# Side-chain substitutions in a nanobody designed against an actinomycete NUDIX domain-containing protein

The target was a NUDIX domain-containing protein from Actinomycetes, possibly a single domain of it: MMPEGERHVVVAAALVDHRGVLLCHRRPDRRWYPDVWDLPGGHVNPDETARAAVDRECREELGVRLLDATGVPVSTGDPLVELTLFTVRAWVGVPANSAPEEHDRIAWFTRADLDTARLASDRYRPLLAEAMEPTR

The starting binder was this nanobody, numbered sequentially like the target: DVQLVESGGGVVQPGGSLRLSCVASGYSVSDLLMGWYRQAPGKEREKVAHIFWNGRTIYADSAKGRFTISRDESKNTVYLQMNSLRPEDTAAYYCRAFTLHQLEIYWGQGTLVTVSS

Co-folded model of the target and the binder:
């Protein structure tokens, strides 16, 4: 039986509004996986909740403070990895590329834009489409 | 695509040591959840050790105290130092990686370790 601390917890954020979903472009000069669109996010620290981690990552990468976040688990196929995708519909601040060493730009993607976008993972494509649906 | 190439297997006497290497290409080892698995003849593949991107490690009970997983980012390589080897450690050893951005699992081809007199 693995102790709870033997799992790696990861979060990602889909900021959504009338413009679509916000994505970050990995720099073309990155050694690994350059030139693809990815979500802001990262690892959850040992003493941190998933919600606190996504708040921190969005502050660090986009310069925004999240007002809401609704998380859903994402299947990774690896039992050692827990990934939560947070849909965010309200925030304070204007999103900007606050991590220029990692990304060269950020952009809003409509549903149609996502059909042809080169994403870091194609697993995100149906999840982002669902996140962009209006809530009821 | 990520490719993983293992090396360092061989034949060793009980009590001996071996160091396995797994060279990764197509992805930085700092962005991977890397691990070693093994499969003995007639048995299911089992976890041996994992190293996380932050350097934290976990081990199967059978490996604790004898095996050490480590990483050298300059060589894009993960190691398994195996000490105090026993006949029951005889198996094919496989490197495995989970890619954080792709969200995919990759396996190496395996390297054979035989512990016998």
């Amino acid at each position: 039986m693995m102790p709870e601390g033997e799992r790696h917890v990861v979060v990602a954020a889909a900021l959504v509004d009338h413009r679509g979903v916000l994505l970050c472009h990995r720099r073309p000069d990155r050694r690994w996986y350059p030139d693809v669109w990815d979500l802001p996010g990262g690892h959850v620290n040992p003493d941190e909740t998933a919600r606190a981690a996504v708040d921190r990552e969005c502050r660090e990468e986009l310069g925004v403070r999240l007002l809401d976040a609704t998380g859903v688990p994402v299947s990774t196929g690896d039992p050692l990895v827990e990934l939560t995708l947070f849909t965010v519909r309200a925030w304070v601040g204007v999103p900007a590329n606050s991590a220029p060493e990692e990304h060269d730009r950020i952009a809003w993607f409509t549903r149609a834009d996502l059909d042809t976008a080169r994403l870091a993972s194609d697993r995100y494509r149906p999840l982002l489409a669902e996140a962009m649906e209006p809530t009821r | 695509d990520v490719q993983l190439v293992e090396s360092g297997g061989g034949v060793v006497q009980p009590g001996g040591s071996l160091r396995l290497s797994c060279v990764a290409s197509g992805y930085s080892v700092s962005d991977l959840l890397m691990g070693w698995y093994r499969q003995a003849p007639g048995k299911e593949r089992e976890k041996v050790a994992h190293i996380f991107w932050n350097g934290r490690t976990i081990y199967a009970d059978s490996a604790k105290g004898r095996f050490t997983i480590s990483r050298d980012e300059s060589k894009n390589t993960v190691y398994l130092q195996m000490n105090s080897l026993r006949p029951e450690d005889t198996a094919a050893y496989y490197c495995r990686a989970f890619t954080l951005h792709q969200l995919e699992i990759y396996w190496g081809q395996g390297t054979l370790v035989t512990v016998s007199s």

Every structure and every effect on binding reported here came from computation rather than experiment.

## Trial 1

The binder received three substitutions: Gly26 to Ser, Arg56 to Tyr and Leu100 to Ile. Gly26 (CDR1) had grazed target Trp32, Arg56 (CDR2) had hydrogen-bonded to the backbone of target Gly5 and Arg7, and Leu100 (CDR3) had rested against target Val10. According to the structural model, the combination greatly decreased binding. No reliable pose emerged, and no single substitution could be blamed.

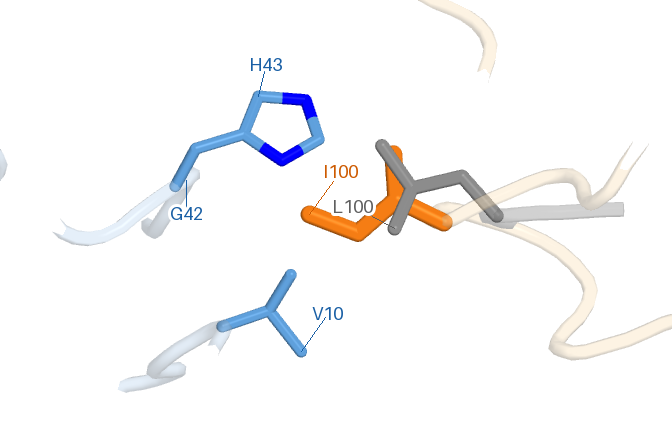
Leu100 to Ile near target Val10, Gly42 and His43, with the old side chain gray, the new one orange and target residues blue. Each close-up shows one of several predicted models, with close polar atoms joined by dashes; the text counts only contacts that most of the models share.

## Trial 2

Arg56 to Tyr was made alone, replacing the binder's hydrogen-bond donor to the backbone of target Gly5 and Arg7. This substitution within the binding region was predicted to disfavor binding strongly, and the complex could not be modelled with confidence. A rigid phenol probably could not reproduce the reach and multiple donors of arginine. This change could by itself have accounted for trial 1.

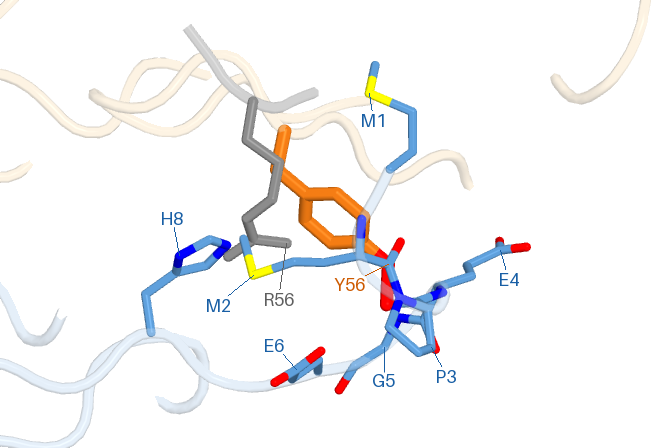
Arg56 to Tyr beside target Glu4, Gly5, Glu6 and His8.

## Trial 3

In the binder's CDR2, Phe52 to His altered a ring that had lain against target Arg7 and His8. Per the model, binding moved downward relative to the working design. No dependable pose was obtained, but a polar imidazole may have been a poor neighbor for arginine and another histidine.

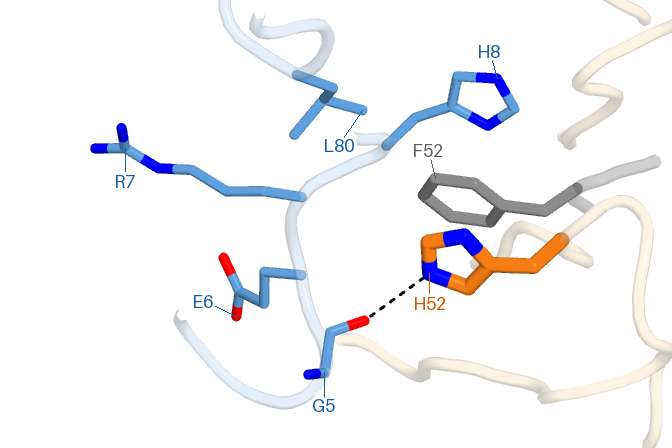
Phe52 to His near target Glu6, Arg7, His8 and Leu80.

## Trial 4

The binder was changed by Tyr27 to Leu, Leu33 to Tyr and Trp53 to Ser. Tyr27 and Leu33 (CDR1) had contacted target Tyr33 and Leu80, respectively. Trp53 (CDR2) had leaned on target His8 and His43, hydrogen-bonding to the former. According to the structural model, these substitutions decreased binding. The pose was uncertain, and the loss of aromatic surface at positions 27 and 53 was only one possible cause.

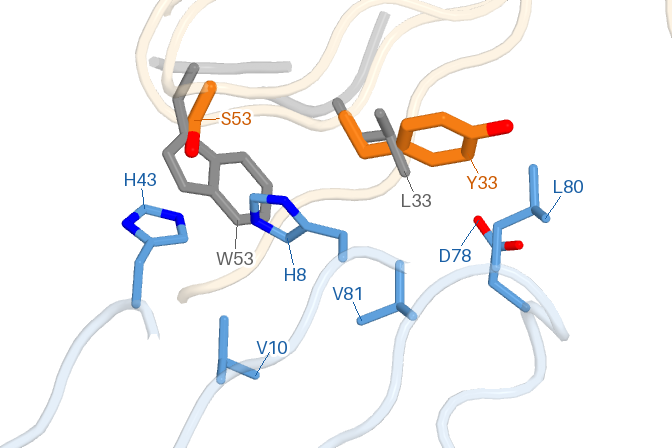
Leu33 to Tyr and Trp53 to Ser near target His8, His43, Asp78 and Leu80.

## Trial 5

Leu33 to Gln placed an amide where the binder had made a nonpolar contact with target Leu80. The substitution was predicted to disfavor binding strongly. Although no trustworthy pose resulted, the size of the loss suggested that this position needed a hydrophobic surface.

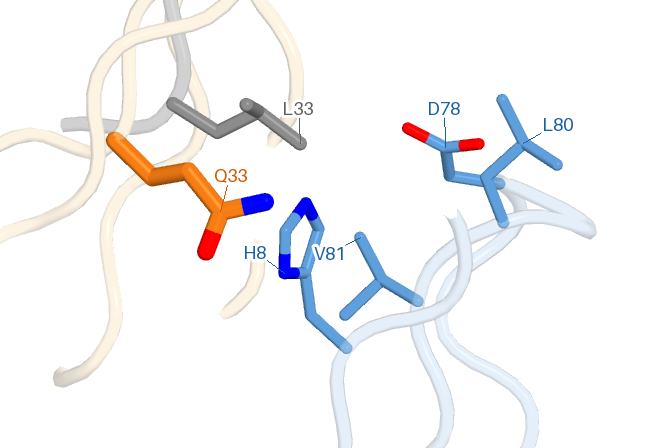
Leu33 to Gln near target His8, Asp78, Leu80 and Val81.

## Trial 6

Tyr27 to Phe, Leu33 to Tyr and Leu100 to Val were combined, at binder positions that had touched target Tyr33, Leu80 and Val10, respectively. Per the model, binding moved neither up nor down appreciably, and the starting sequence remained the working design.

Phe27 and Val100 kept their predecessors' partners. The binder's new Tyr33 met target Asp78, Leu80 and Val81 and hydrogen-bonded to Asp78. Binder Leu32 also reached target His8 and Val81, and the binder's Asp31 backbone bonded to target His43. These gains may have been offset as binder Ile58 lost target Leu80 and binder His101 lost target Arg26.

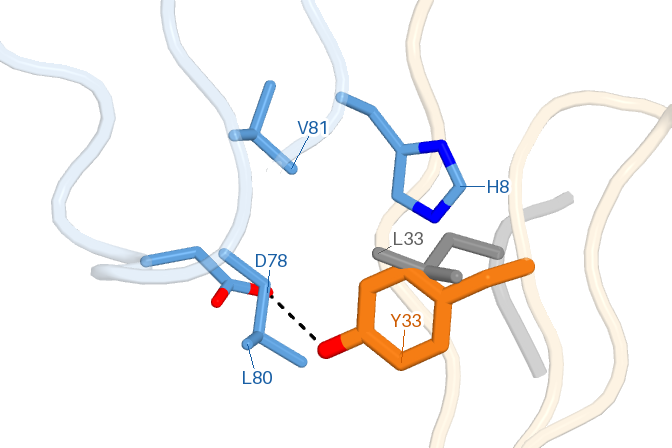
Leu33 to Tyr among target His8, Asp78, Leu80 and Val81.

## Trial 7

The binder substitutions were Ile58 to Asp, Thr99 to Ser and His101 to Gln. Ile58 (CDR2) had rested against target Leu80, while Thr99 (CDR3) had no stable partner. His101 (CDR3) had lain along target Arg26 and hydrogen-bonded to it and to Asp38. According to the structural model, the set greatly decreased binding. With no credible pose, the effects of the new charge and the lost ring could not be separated.

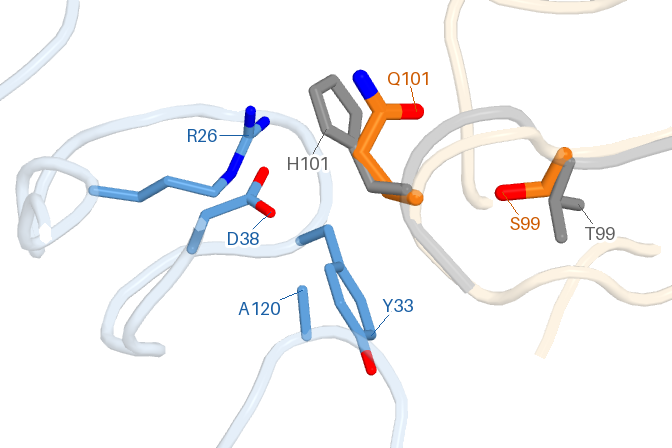
His101 to Gln and Thr99 to Ser near target Arg26, Tyr33, Asp38 and Ala120.

## Trial 8

Tyr27 to Met, Arg96 to Trp and Ile105 to Arg were introduced together. Binder Tyr27 had contacted target Tyr33. In CDR3, Arg96 had formed a salt bridge with target Asp78, and Ile105 had brushed target Gly77 and Asp78. The combination was predicted to disfavor binding strongly and gave no reliable pose. Tryptophan could not preserve the salt bridge, a plausible but untested explanation.

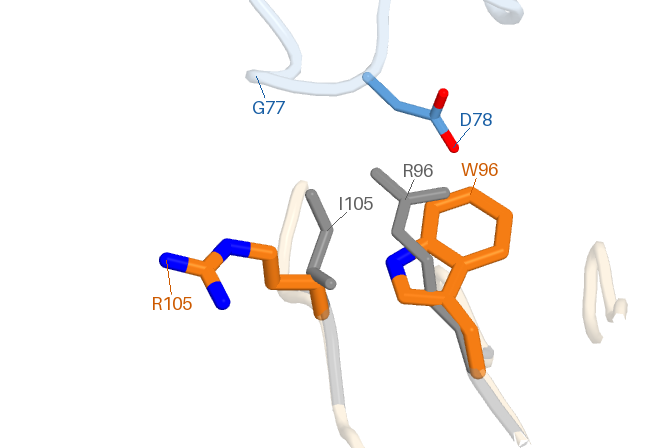
Arg96 to Trp and Ile105 to Arg near target Gly77 and Asp78, with the variant laid onto the earlier design's pose.

## Trial 9

Ile58 to Asp was made alone, at the binder position adjoining target Leu80. Per the model, binding moved sharply downward, and the pose was unresolved. A carboxylate was probably ill suited to a site bordered by target Leu80 and the acidic Glu6. This substitution would have sufficed to explain trial 7.

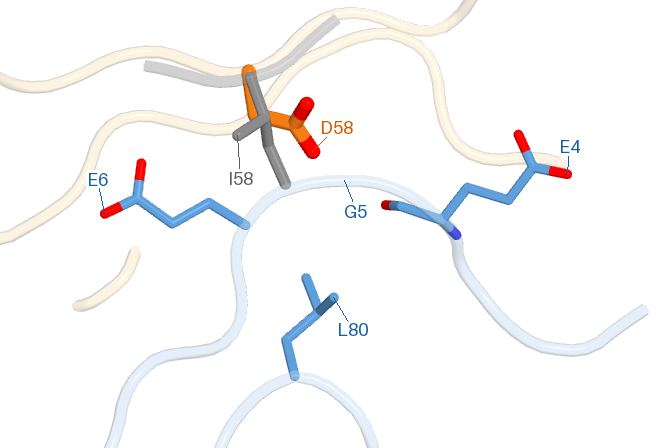
Ile58 to Asp near target Glu4, Gly5, Glu6 and Leu80.

## Trial 10

The binder received Ser30 to Asn, His101 to Gln and Ile105 to Leu. Ser30 (CDR1) had no persistent contact, His101 had engaged target Arg26 and Asp38, and Ile105 had lightly touched target Gly77 and Asp78. According to the structural model, these substitutions decreased binding. No convincing pose was found. Losing the ring beside target Arg26 may have contributed, although that change was not isolated.

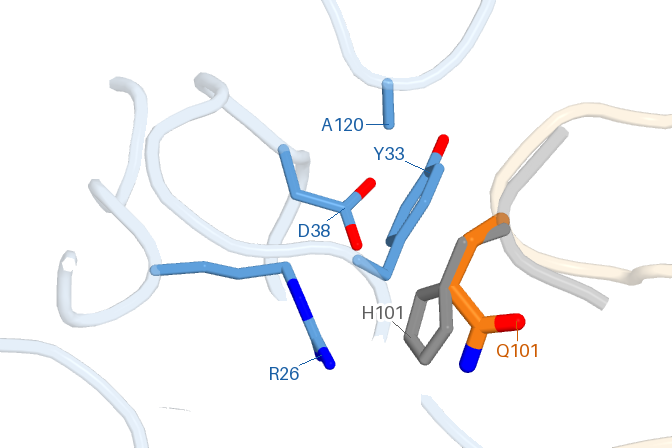
His101 to Gln near target Arg26, Tyr33, Asp38 and Ala120.

## Trial 11

Arg96 to Lys altered the binder's salt-bridge partner for target Asp78. The substitution was predicted to favor binding, and the variant became the working design. Lys96 kept the salt bridge, so the contacts did not explain the gain. Its smaller charged group may simply have fitted more easily beside this target loop.

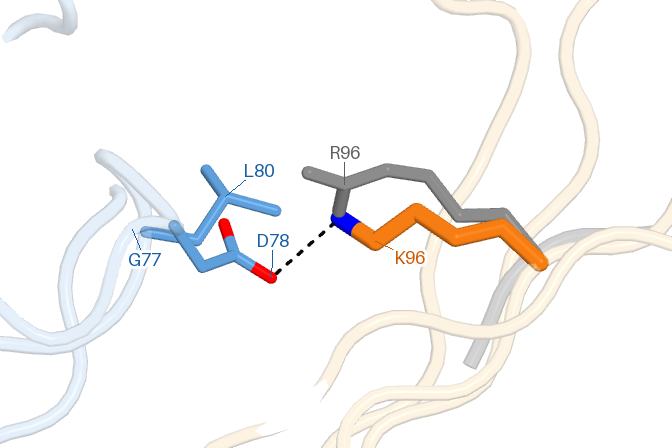
Arg96 to Lys near target Gly77, Asp78 and Leu80.

## Trial 12

Tyr27 to Phe, Asp31 to Glu and Phe52 to Met were added to the Lys96 design. There, binder Tyr27 had touched target Tyr33, Asp31 (CDR1) had no steady partner, and Phe52 had touched target His8. Per the model, binding moved upward, and all three were carried into the working design.

Phe27 shifted to target Trp32, Glu31 formed salt bridges with target Arg26 and Arg30, and Met52 spread along target Glu6, Arg7 and His8. Binder Leu33 exchanged target Leu80 for His8, which binder Trp53 released. Framework Lys47 met target Leu80, and binder His50 hydrogen-bonded to the target's Glu6 backbone. Glutamate's extra reach and methionine's flexibility were both plausible contributors, but neither was tested alone.

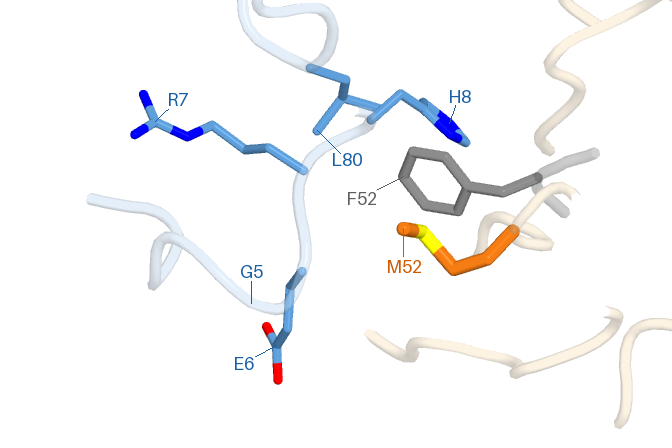
Phe52 to Met near target Glu6, Arg7, His8 and Leu80.

## Trial 13

The binder was changed by Glu31 to Asp, Trp53 to Tyr and His101 to Phe. Glu31 had paired with target Arg26 and Arg30, Trp53 had contacted target His43 and Asn45, and His101 had bonded to target Arg26 and Asp38. According to the structural model, binding was essentially unaffected, and the working design was retained.

Asp31 lost both salt bridges, consistent with its shorter reach. Phe101 stayed against target Arg26 without hydrogen bonds. Tyr53 kept target His43 and hydrogen-bonded to Asn45, while binder Leu33 also reached target His43. Either these gains compensated, or the lost polar contacts had contributed little.

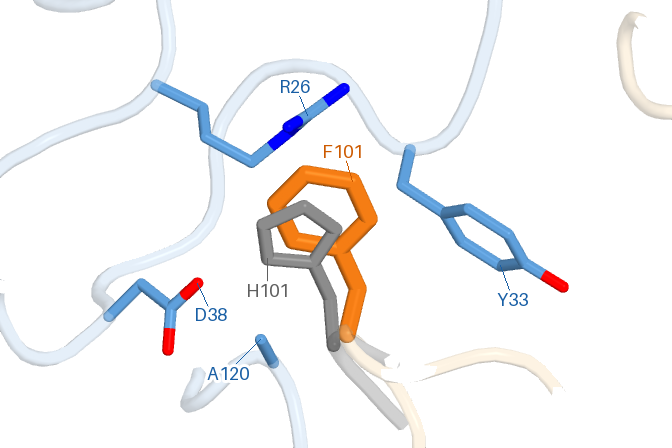
His101 to Phe near target Arg26, Tyr33, Asp38 and Ala120.

## Trial 14

Leu33 to Ser, Arg56 to Ile and Ile58 to Phe were combined. These binder residues had contacted target His8, the Gly5 backbone and Glu6, respectively. The set was predicted to disfavor binding strongly, and no pose could be trusted. A polar residue at 33 and the loss of Arg56 both echoed earlier single substitutions, so either could have been responsible.

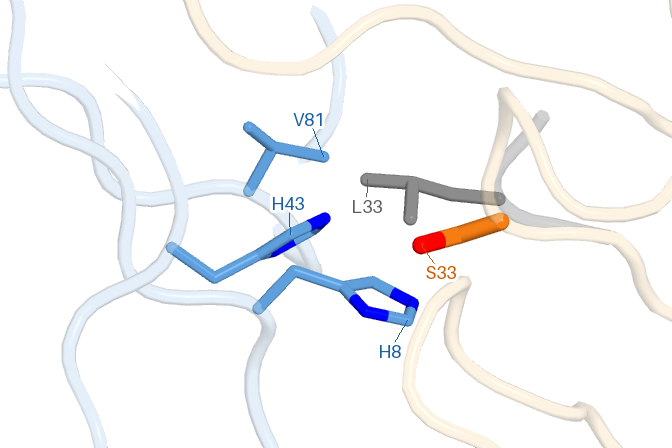
Leu33 to Ser near target His8, His43 and Val81, with the variant laid onto the earlier design's pose.

## Trial 15

Leu32 to Ile changed a CDR1 residue that had no stable contact with the target. Per the model, binding moved sharply downward. Ile32 likewise had no steady partner, so the contacts offered no explanation. Branching nearer the backbone may have disturbed the loop carrying binder Glu31 and Leu33.

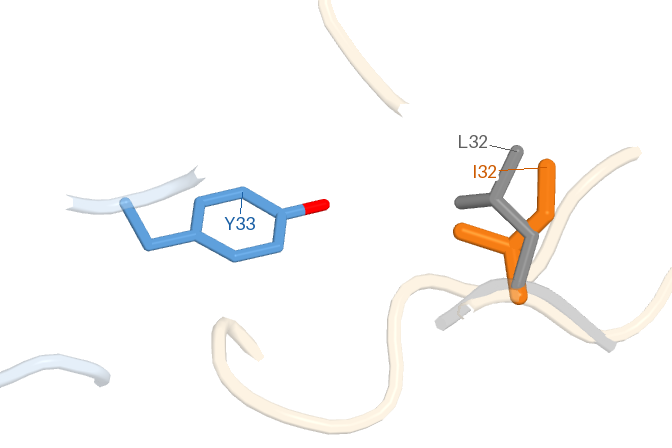
Leu32 to Ile, shown with target Tyr33.

## Trial 16

The binder received Leu33 to Phe, Met52 to Thr and Ile58 to Thr. Leu33 had touched target His8, Met52 had spanned target Glu6 to His8, and Ile58 had rested against target Glu6. According to the structural model, binding was essentially unchanged, and the substitutions were not kept.

Phe33 contacted both target His8 and Leu80, Thr52 retained only target His8, and Thr58 added a hydrogen bond to target Glu6. Binder Leu32 reached target His8 and Val81. Binder Glu31 gained a backbone bond to target His43 but lost target Arg30, while binder Lys47 lost target Leu80 and binder His50 its bond to target Glu6. Gains and losses apparently balanced.

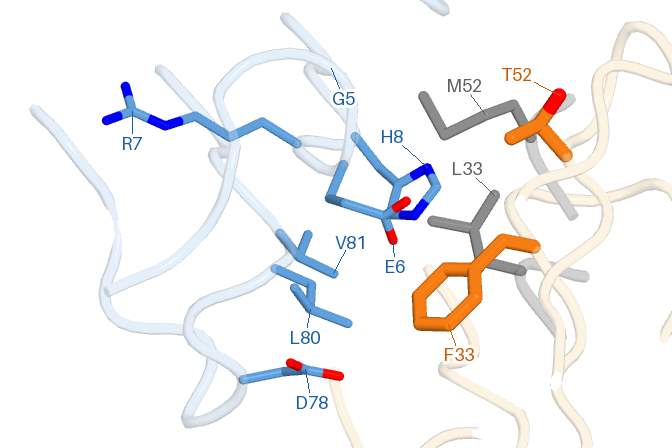
Leu33 to Phe and Met52 to Thr near target Glu6, Arg7, His8 and Leu80.

## The final design and the target's preferences

The best design came from trial 12 and carried Tyr27 to Phe, Asp31 to Glu, Phe52 to Met and Arg96 to Lys. It was predicted to bind far better than the starting nanobody, with moderate confidence in the modelled interface.

Its sequence was: DVQLVESGGGVVQPGGSLRLSCVASGFSVSELLMGWYRQAPGKEREKVAHIMWNGRTIYADSAKGRFTISRDESKNTVYLQMNSLRPEDTAAYYCKAFTLHQLEIYWGQGTLVTVSS

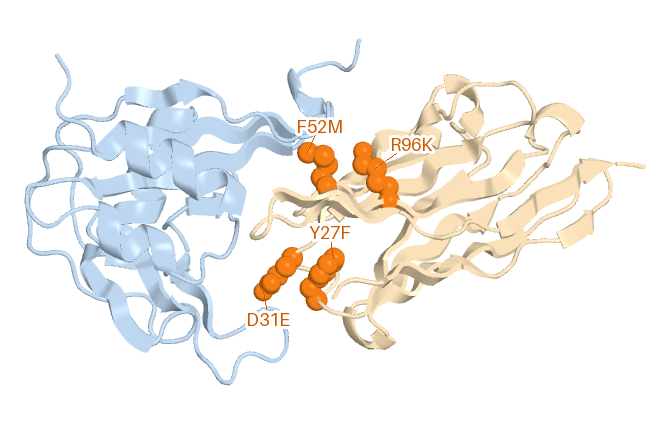
The final complex, with the target pale blue, the binder pale orange and side chains that differ from the start as orange spheres.

The predictions favored a positive charge at binder position 96 opposite target Asp78, with lysine preferred to arginine. They also favored Arg56 against the target backbone at Gly5, and leucine or an aromatic residue at binder position 33, near target His8 and Leu80. Phe27 against target Trp32, Glu31 opposite target Arg26 and Arg30, and Met52 along target Glu6 to His8 were favored as a group. Rings at binder positions 53 and 101, facing target His43 and Arg26, were present in every variant that held its ground.

Two hydrophobic CDR3 residues were never varied, so their importance was inferred only from the modelled contacts. Phe98 lay against target Thr76, Asp78 and Val81, and Leu103 against target Leu83, Ser121, Arg123 and Tyr124.

The binder substitutions that the predictions most clearly advised avoiding were Leu33 to Gln, Arg56 to Tyr, Ile58 to Asp and, less severely, Phe52 to His. They also favored keeping Leu32, where even an isomeric side chain was costly despite the absence of a steady target contact.